User: The target is a PPC domain-containing protein from Clostridium.

Target sequence: MKFRKINSDYVIKMDKGDDLVKEITKLCESENIRGGYFTGIGAISSVKLGWFNPKEKVYETKDIEEYLEITSLVGNVGRLSNGDVLVHNHITLSDRNFNIVGGHLFEGKISLAAEIFLRDLGEELEKSQDPEFHLNFLKL

Starting antibody Fv, with heavy (HC) and light (LC) chains each numbered sequentially: VH: QVQLQQPGAELVKPGASVKLSCKASGYTFSNYKFNWVKQRPGQGLEWIGNVYYGYNARNYNEKFKNKATLTVDTSSSTAYMQLSSLTSDDSAFYYCVRWYSGDDFYWGQGTLVTVSA VL: EIVMTQAAPSVPVTPGESVSISCRSSKSLQDLEGDNYLNWFLQRPGQSPQLLIYRASDRFSGVPDRFSGSGSETAFTLRTSRVEAEDVGVYYCMQSRKDYLTFGSGTKLELK

Computed backbone of the complex, before any changes:
């Protein structure tokens, strides 16, 4: 991954083989980004998607291994109460037949490149565990 | 340096439940999976399930689906496994193993669970 | 569903010997980028397992260079070029190709 900071914005290029969520997390750690949001496009070769079942209060997951277009990546970053970075992102993907699939992004391996813009809000966004769903949401 | 702290031993009665803890020190990436692994004395390693640290997303080995319940408390950096309806077959070492990708496997020292009347 | 097989339950060795330990998987552990998600662990008596090799052939930091891993897809080998007394223990292969982990049954390295 390579990046360039322009004012409060980060222009990011991820390389083949990069782990999408891990690279965003590393950037937030090294640049001390405590709250922000990002969007991106690119290509992926494997992905783990999630759908949260609100009745069972669990994620259902799906693994896809094929070359896919990242048609939309949207997410935000914040800090857990213990200071750890939490990335929350959803992705939509297109296959070679132009069928669309998407969901919560747990894991993604870049196949060609990804181009991502991240805005540093300059303030801490705390994320805390919801007592009903046990998920970490923004605490506003 | 990442360390996973597990209690050394738990003595429990048949039919009871036990809740095993795995406390992470240092930084914990939200997508780390906390895996739980069973090992009976002198025997091999058996995967029970895992949970994503920041998302509380859980996966179970079908064999353990009705035996184990995995949870995470991110405020204390602790993963938990509850074992229910204990029998002598549940007497074993139970390891927590944190992993996401590559070489970042970290093993706790294990908790010896002894189920005894 | 991925089953890991270690055919040899033990291997007796003399210190200084070269040894190989085999592992097979029921399905390919190779992804579209060519990475193989096969890991080797050593469990010494009374200890938790420790990582030796990841991605089939990459040595973990601090592991002696006498250890090497090879193979791809469904067939893998851990080799040590010169066994030392500290190498005694049970060697496990493990797949991390899927979100579940599957271990081989282990191969015990024993001194003659």
């Amino acid at each position: 991954m390579k990046f360039r900071k322009i004012n409060s914005d980060y222009v990011i290029k991820m390389d083949k083989g990069d782990d999408l969520v891990k690279e965003i997390t590393k950037l937030c750690e090294s640049e001390n980004i405590r709250g922000g949001y990002f969007t991106g496009i690119g290509a992926i070769s494997s992905v783990k998607l999630g759908w949260f079942n609100p009745k069972e209060k669990v994620y259902e997951t799906k693994d896809i291994e094929e070359y896919l277009e990242i048609t939309s990546l949207v997410g935000n970053v914040g800090r857990l109460s213990n200071g750890d970075v939490l990335v929350h992102n959803h992705i939509t993907l297109s296959d070679r037949n132009f069928n669309i699939v998407g969901g919560h992004l747990f894991e993604g391996k870049i196949s060609l490149a990804a181009e991502i813009f991240l805005r540093d809000l300059g303030e801490e966004l705390e994320k805390s565990q919801d007592p009903e769903f046990h998920l970490n949401f923004l605490k506003l | 340096q990442v360390q996973l702290q597990q209690p050394g031993a738990e003595l429990v009665k048949p039919g009871a439940s036990v809740k095993l803890s795995c406390k992470a020190s240092g930084y914990t990436f939200s997508n780390y999976k906390f895996n739980w692994v069973k090992q009976r004395p002198g025997q091999g390693l058996e995967w029970i399930g895992n949970v994503y640290y920041g998302y509380n997303a859980r996966n179970y080995n079908e064999k353990f689906k009705n035996k184990a319940t995995l949870t995470v408390d991110t405020s204390s950096s602790t993963a938990y496994m509850q074992l229910s309806s204990l029998t002598s077959d549940d007497s074993a070492f139970y390891y927590c193993v944190r992993w996401y990708s590559g070489d970042d496997f970290y093993w706790g020292q294990g908790t010896l669970v002894t189920v005894s009347a | 569903e991925i089953v890991m097989t270690q055919a040899a339950p033990s291997v007796p060795v003399t210190p200084g010997e070269s040894v190989s330990i085999s592992c097979r998987s029921s399905k390919s552990l190779q992804d579209l980028e060519g990475d193989n998600y096969l890991n080797w662990f050593l469990q010494r008596p009374g200890q938790s397992p420790q990582l030796l090799i990841y991605r089939a052939s990459d040595r973990f930091s601090g592991v002696p260079d006498r250890f090497s891993g090879s193979g791809s897809e469904t067939a893998f080998t851990l080799r040590t070029s010169r066994v030392e007394a500290e190498d005694v223990g049970v060697y496990y292969c493990m797949q991390s190709r899927k979100d579940y982990l599957t271990f081989g049954s282990g191969t015990k390295l024993e001194l003659k």

All structures and outcomes here are computed predictions, not measurements. What does HC Y53F+N56R+Y100D + LC E33D do?

Model: It ranks about the same, so the start remains the running best. HC F53 loses a hydrogen bond to target N82, and HC D100 gives up target D19 and E107. HC R56 settles against target H134, while LC D33 shifts its salt bridge from target K16 to K109. These effects may offset each other.

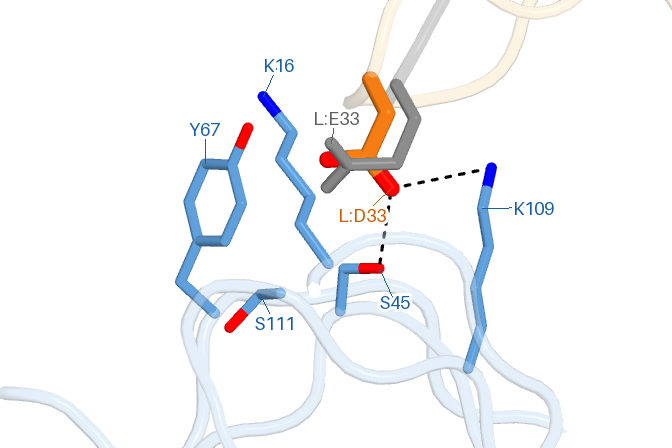
LC E33D near target K16, S45 and K109, with the old side chain gray, the new one orange and target residues blue. These views use one predicted model apiece and draw its polar contacts as dashes; only those that persist from model to model count as bonds in the text.

User: And HC Y53N?

Model: The predicted effect is neutral, and it is not kept. The hydrogen bond to target N82 disappears again, suggesting that it is dispensable.

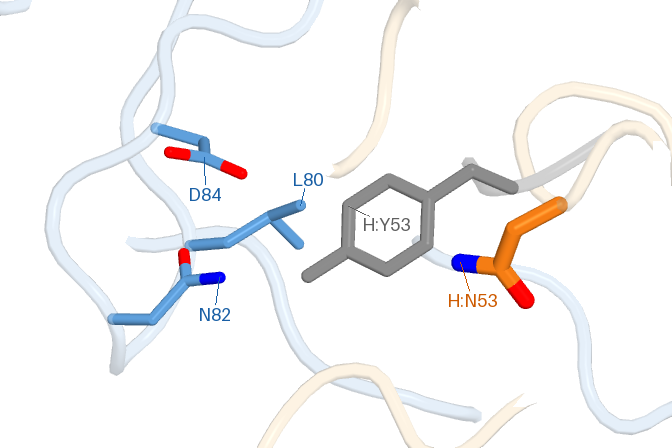
HC Y53N with target L80, N82 and D84.

User: What about LC L32I?

Model: The ranking holds steady, so leucine stays. Isoleucine still lies against target E65, E66 and Y67 and adds S45, but loses the backbone hydrogen bond to Y67.

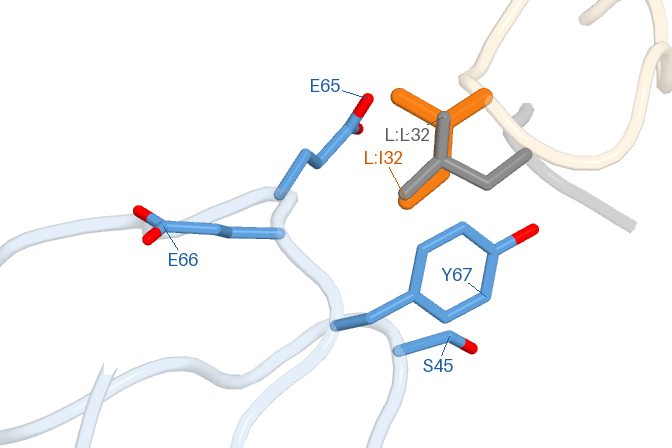
LC L32I with target S45, E65, E66 and Y67.

User: How does HC G54D fare?

Model: It ranks level and is set aside. Aspartate preserves glycine's backbone hydrogen bond to target N136 and also touches L86. There seems to be room for a side chain, though a charge is a poor partner for leucine.

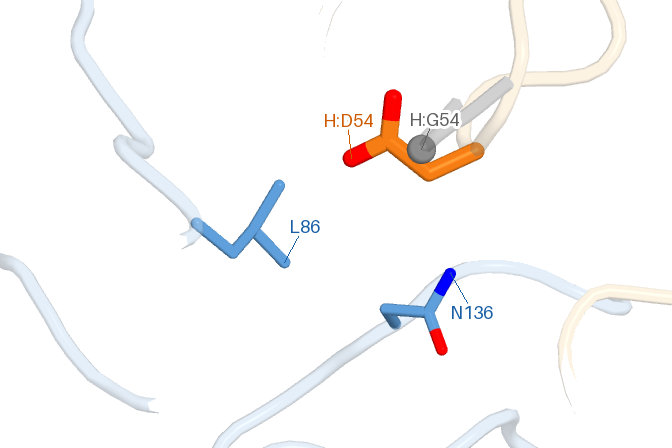
HC G54D beside target L86 and N136.

User: And HC Y27F?

Model: No real change is predicted, and tyrosine stays. Removing the hydroxyl removes the hydrogen bond to target E29, and packing against E29 and D84 fades, apparently at little cost.

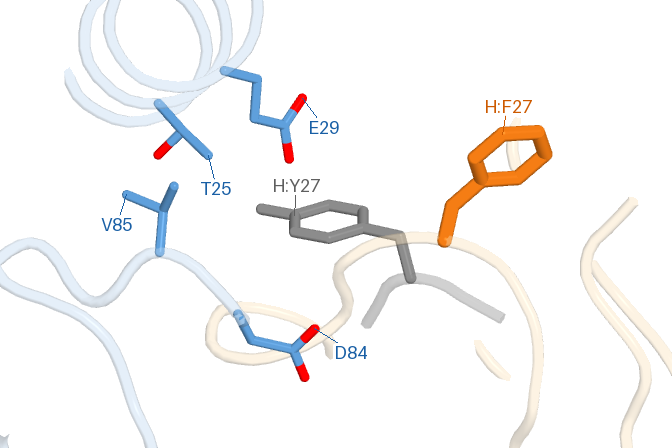
HC Y27F near target E29 and D84.

User: What does HC S101F do?

Model: It ranks higher and becomes the running best. Serine's hydrogen bond to target K22 goes, and phenylalanine only grazes target D19, E107 and K109. Meanwhile, HC D103 replaces HC D104 in the salt bridge to K22. The ring may help CDR-H3 settle differently, but such light contacts do not clearly explain the gain.

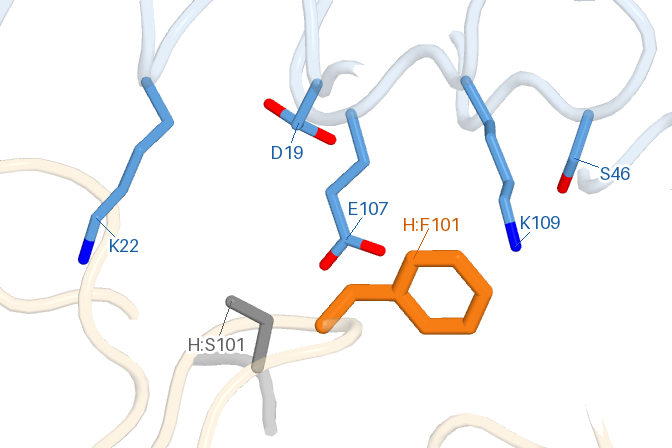
HC S101F among target D19, K22, E107 and K109.

User: What about HC Y55F?

Model: The effect is predicted to be neutral, so it is not adopted. The ring still rests on target L86, H104 and F106, without the hydroxyl's bond to the V87 backbone. The ring is probably what matters in this largely nonpolar patch.

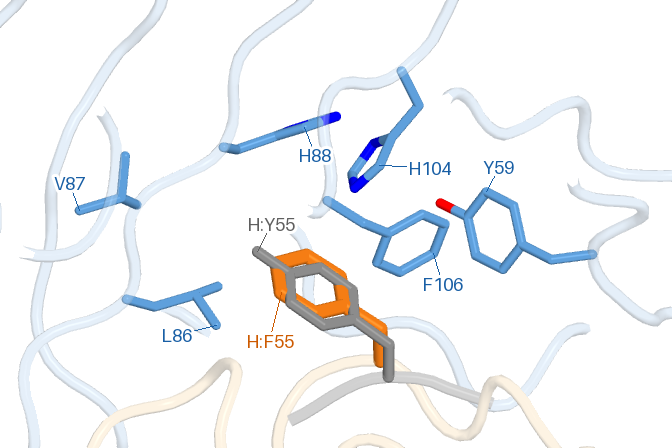
HC Y55F with target L86, V87, H104 and F106.

User: And LC L32I on this background?

Model: This mutant ties with the running best and is dropped. Packing along target S45, E65, E66 and Y67 persists, and an added backbone hydrogen bond to E65 brings no evident benefit.

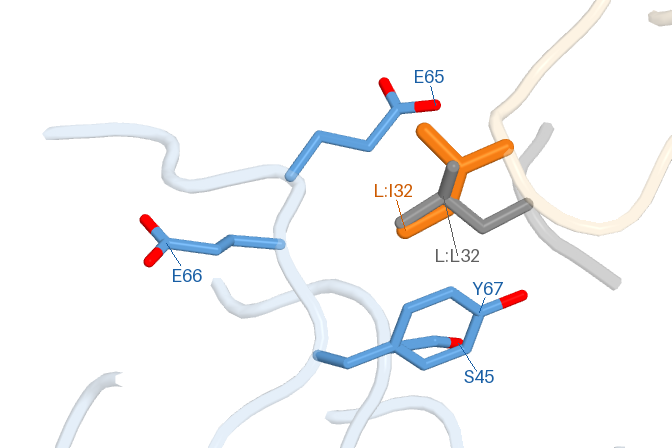
LC L32I beside target S45, E65, E66 and Y67.

User: How does HC F29Y do?

Model: It gives a predicted gain and is carried forward. The ring moves along the target helix from V21, K22 and T25 to T25, K26 and E29, while HC N31 takes up contact with V21. Tyrosine's hydroxyl plausibly suits this more polar stretch.

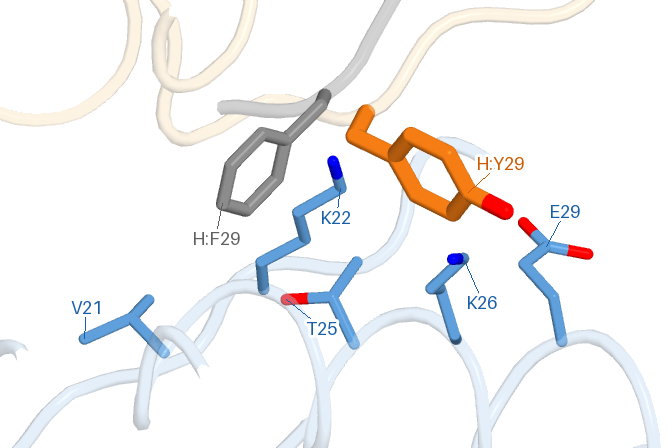
HC F29Y with target V21, K22, T25, K26 and E29.

User: What about HC T28S+S30A+Y55F+Y100F?

Model: The predicted effect is positive, making this the running best. HC S28 trades a hydrogen bond to target D84 for one to E29, and pairs its backbone with that of target V85. HC A30 keeps its own backbone pairing with V85, losing serine's side-chain bond and its contact with target L86.

HC F55 leaves target Y59 but holds L86, H88, H104 and F106. HC F100 extends from target K22 to T25 and K26, where the lysines' hydrocarbon stems can accommodate a nonpolar ring. Backbone pairing and broader helix coverage may both help, but no single substitution can be credited.

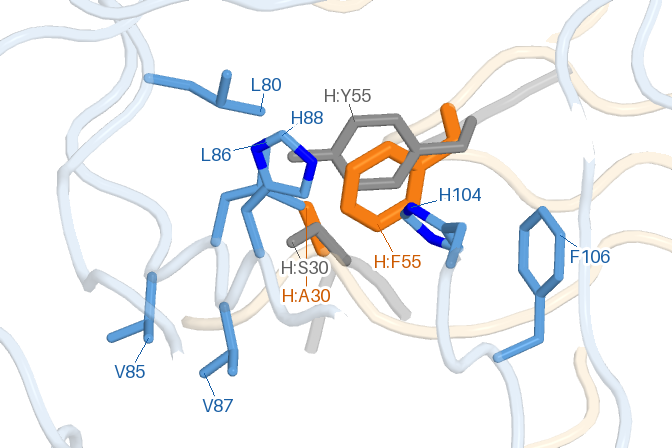
HC Y55F+S30A with target V85, L86, H88, H104 and F106.

User: What does LC L32I do in this setting?

Model: It ranks lower, so leucine remains. Its packing partners are unchanged and it adds a backbone bond to target Y67, yet HC W99, F100 and F101 lose target E107, K26 and V21, respectively. The local contacts do not explain the loss, and the earlier ties suggest that the background matters.

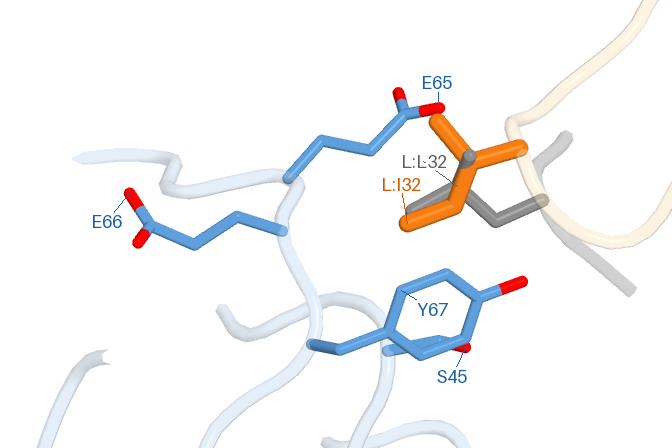
LC L32I near target S45, E65, E66 and Y67.

User: And HC N31S+G54Q+F101G+D103Q?

Model: That is a large predicted loss, and the mutant is discarded. HC S31 lets go of target V21 and V87. HC G101 has only a backbone bond to target K22, where phenylalanine by now covers D19, V21, K22 and E107. HC Q103 loses the K22 salt bridge, while HC Q54 keeps target N136 and adds L86. Stripping contacts around V21 and K22 is the likely cause, though the substitutions are not separated.

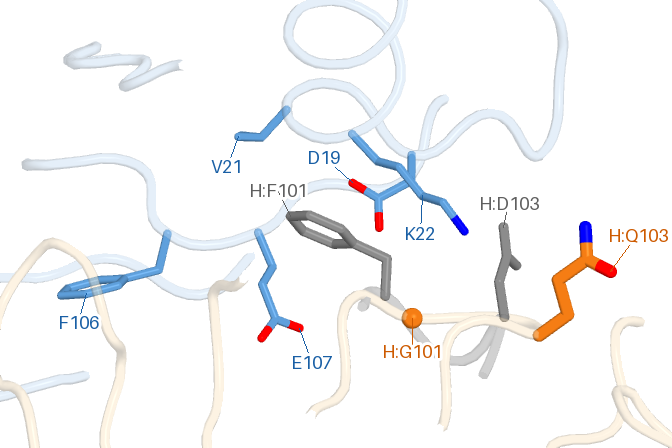
HC F101G+D103Q with target D19, V21, K22 and E107.

User: What about HC D103E?

Model: Its rank is essentially unchanged, and aspartate stays. Glutamate keeps both the packing and the salt bridge with target K22, so either length of acid seems to serve.

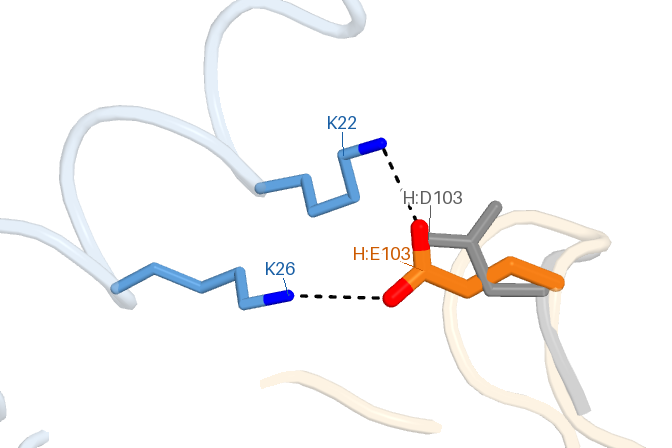
HC D103E near target K22 and K26.

User: How does HC A30M fare?

Model: The predicted effect is negative, so alanine is retained. Methionine touches target L80, D84 and V85, but both it and HC S28 lose backbone pairing with V85. Serine and alanine each allow that pairing at HC position 30, so bulk probably pushes the backbones apart.

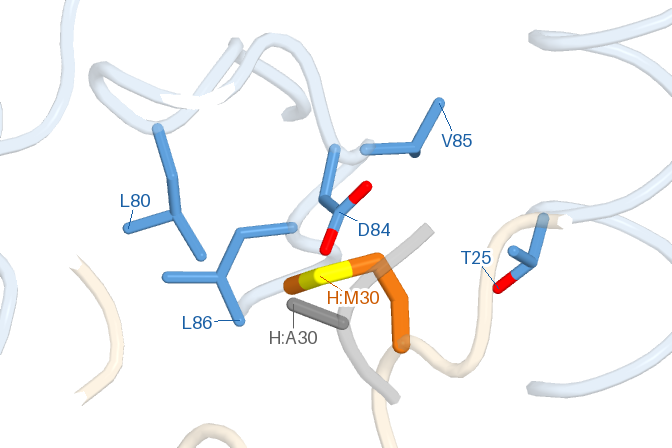
HC A30M with target L80, D84 and V85.

User: And HC S28Y+Y29Q+N56R + LC D99N?

Model: It ranks lower and is not kept. HC Y28 holds the backbone pairing with target V85 but loses the hydrogen bond to E29, and HC Q29 also leaves E29. HC R56 gains target K57, Y59, H134 and L135, while LC N99 stays on target K48 and removes a like charge near E107. Reduced contact with the helix may outweigh those additions, but no substitution is isolated.

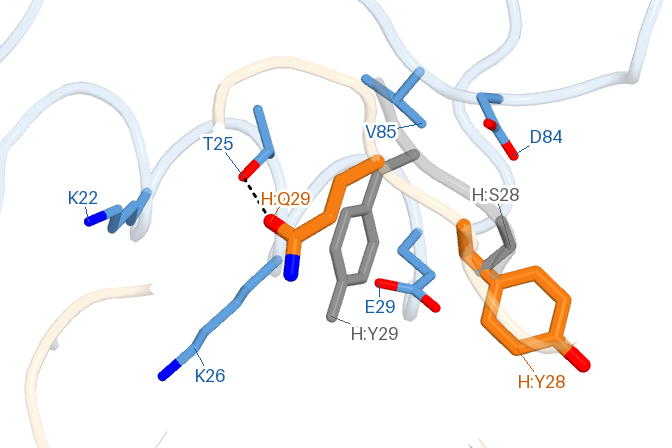
HC S28Y+Y29Q with target T25, E29 and V85.

User: What does LC D99E do?

Model: Neither gain nor loss is predicted, so the running best stands. The longer acid forms a salt bridge with target K48 but remains near target E107, where repulsion may limit the benefit.

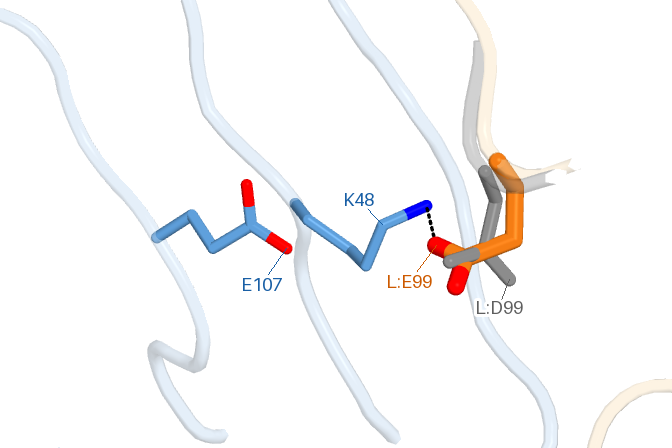
LC D99E with target K48 and E107.

User: What about HC Y27E+Y29H+D103Y + LC E33N?

Model: It brings a predicted loss and is set aside. HC E27 stays peripheral, while HC H29 exchanges packing on target T25 and E29 for a backbone bond to D84. HC Y103 and LC N33 find hydrogen bonds to the backbones of target D19 and I110, but forfeit salt bridges to K22 and K16, respectively. HC S28 and A30 also lose backbone pairing with target V85. Any of these losses could contribute.

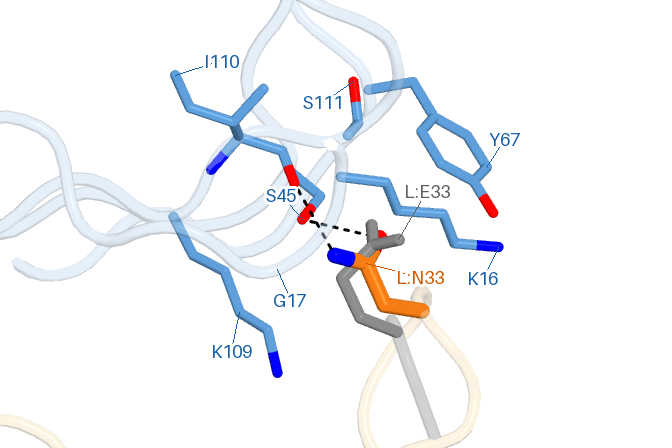
LC E33N with target K16, S45, K109 and I110.

User: Which design is best overall?

Model: The one carrying HC T28S+F29Y+S30A+Y55F+Y100F+S101F, with LC unchanged. It ranks far higher than the start, and its interface is predicted with confidence.

Its sequence: VH: QVQLQQPGAELVKPGASVKLSCKASGYSYANYKFNWVKQRPGQGLEWIGNVYYGFNARNYNEKFKNKATLTVDTSSSTAYMQLSSLTSDDSAFYYCVRWFFGDDFYWGQGTLVTVSA VL: EIVMTQAAPSVPVTPGESVSISCRSSKSLQDLEGDNYLNWFLQRPGQSPQLLIYRASDRFSGVPDRFSGSGSETAFTLRTSRVEAEDVGVYYCMQSRKDYLTFGSGTKLELK

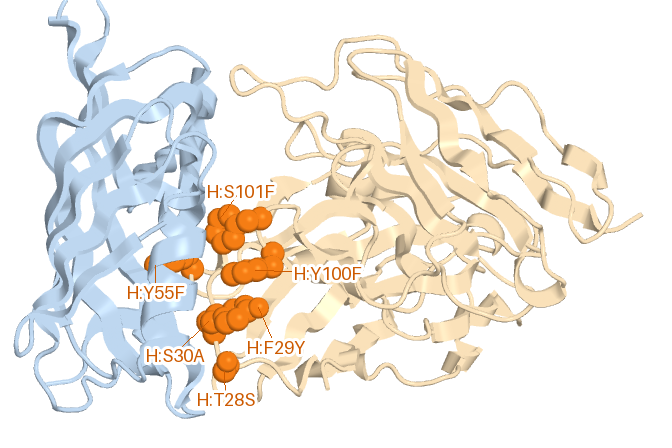
The final complex, with the target pale blue, the binder pale orange and side chains that differ from the start as orange spheres.

User: What does this target want from a binder?

Model: The predictions favor aromatic rings along the target helix from V21 to E29, supplied by HC Y29, F100 and F101, with an acid at HC 103 facing target K22. They favor small residues at HC 28 and 30, with backbones paired to target V85, and HC N31 alongside on target V21 and V87. An aromatic ring at HC 55 covers target L86, H88, H104 and F106 and needs no hydroxyl.

Complementary charges complete the modelled interface, though most are not tested individually: HC K33 meets target E107, LC D31 and D35 meet target K109, LC E33 meets target K16, and LC R97 meets target E65.

The predictions argue against methionine at HC 30, isoleucine at LC 32 in the final background, and combinations that strip rings from the helix or neutralize the acids facing target K22 and K16. Extra contacts elsewhere do not appear to repay those losses.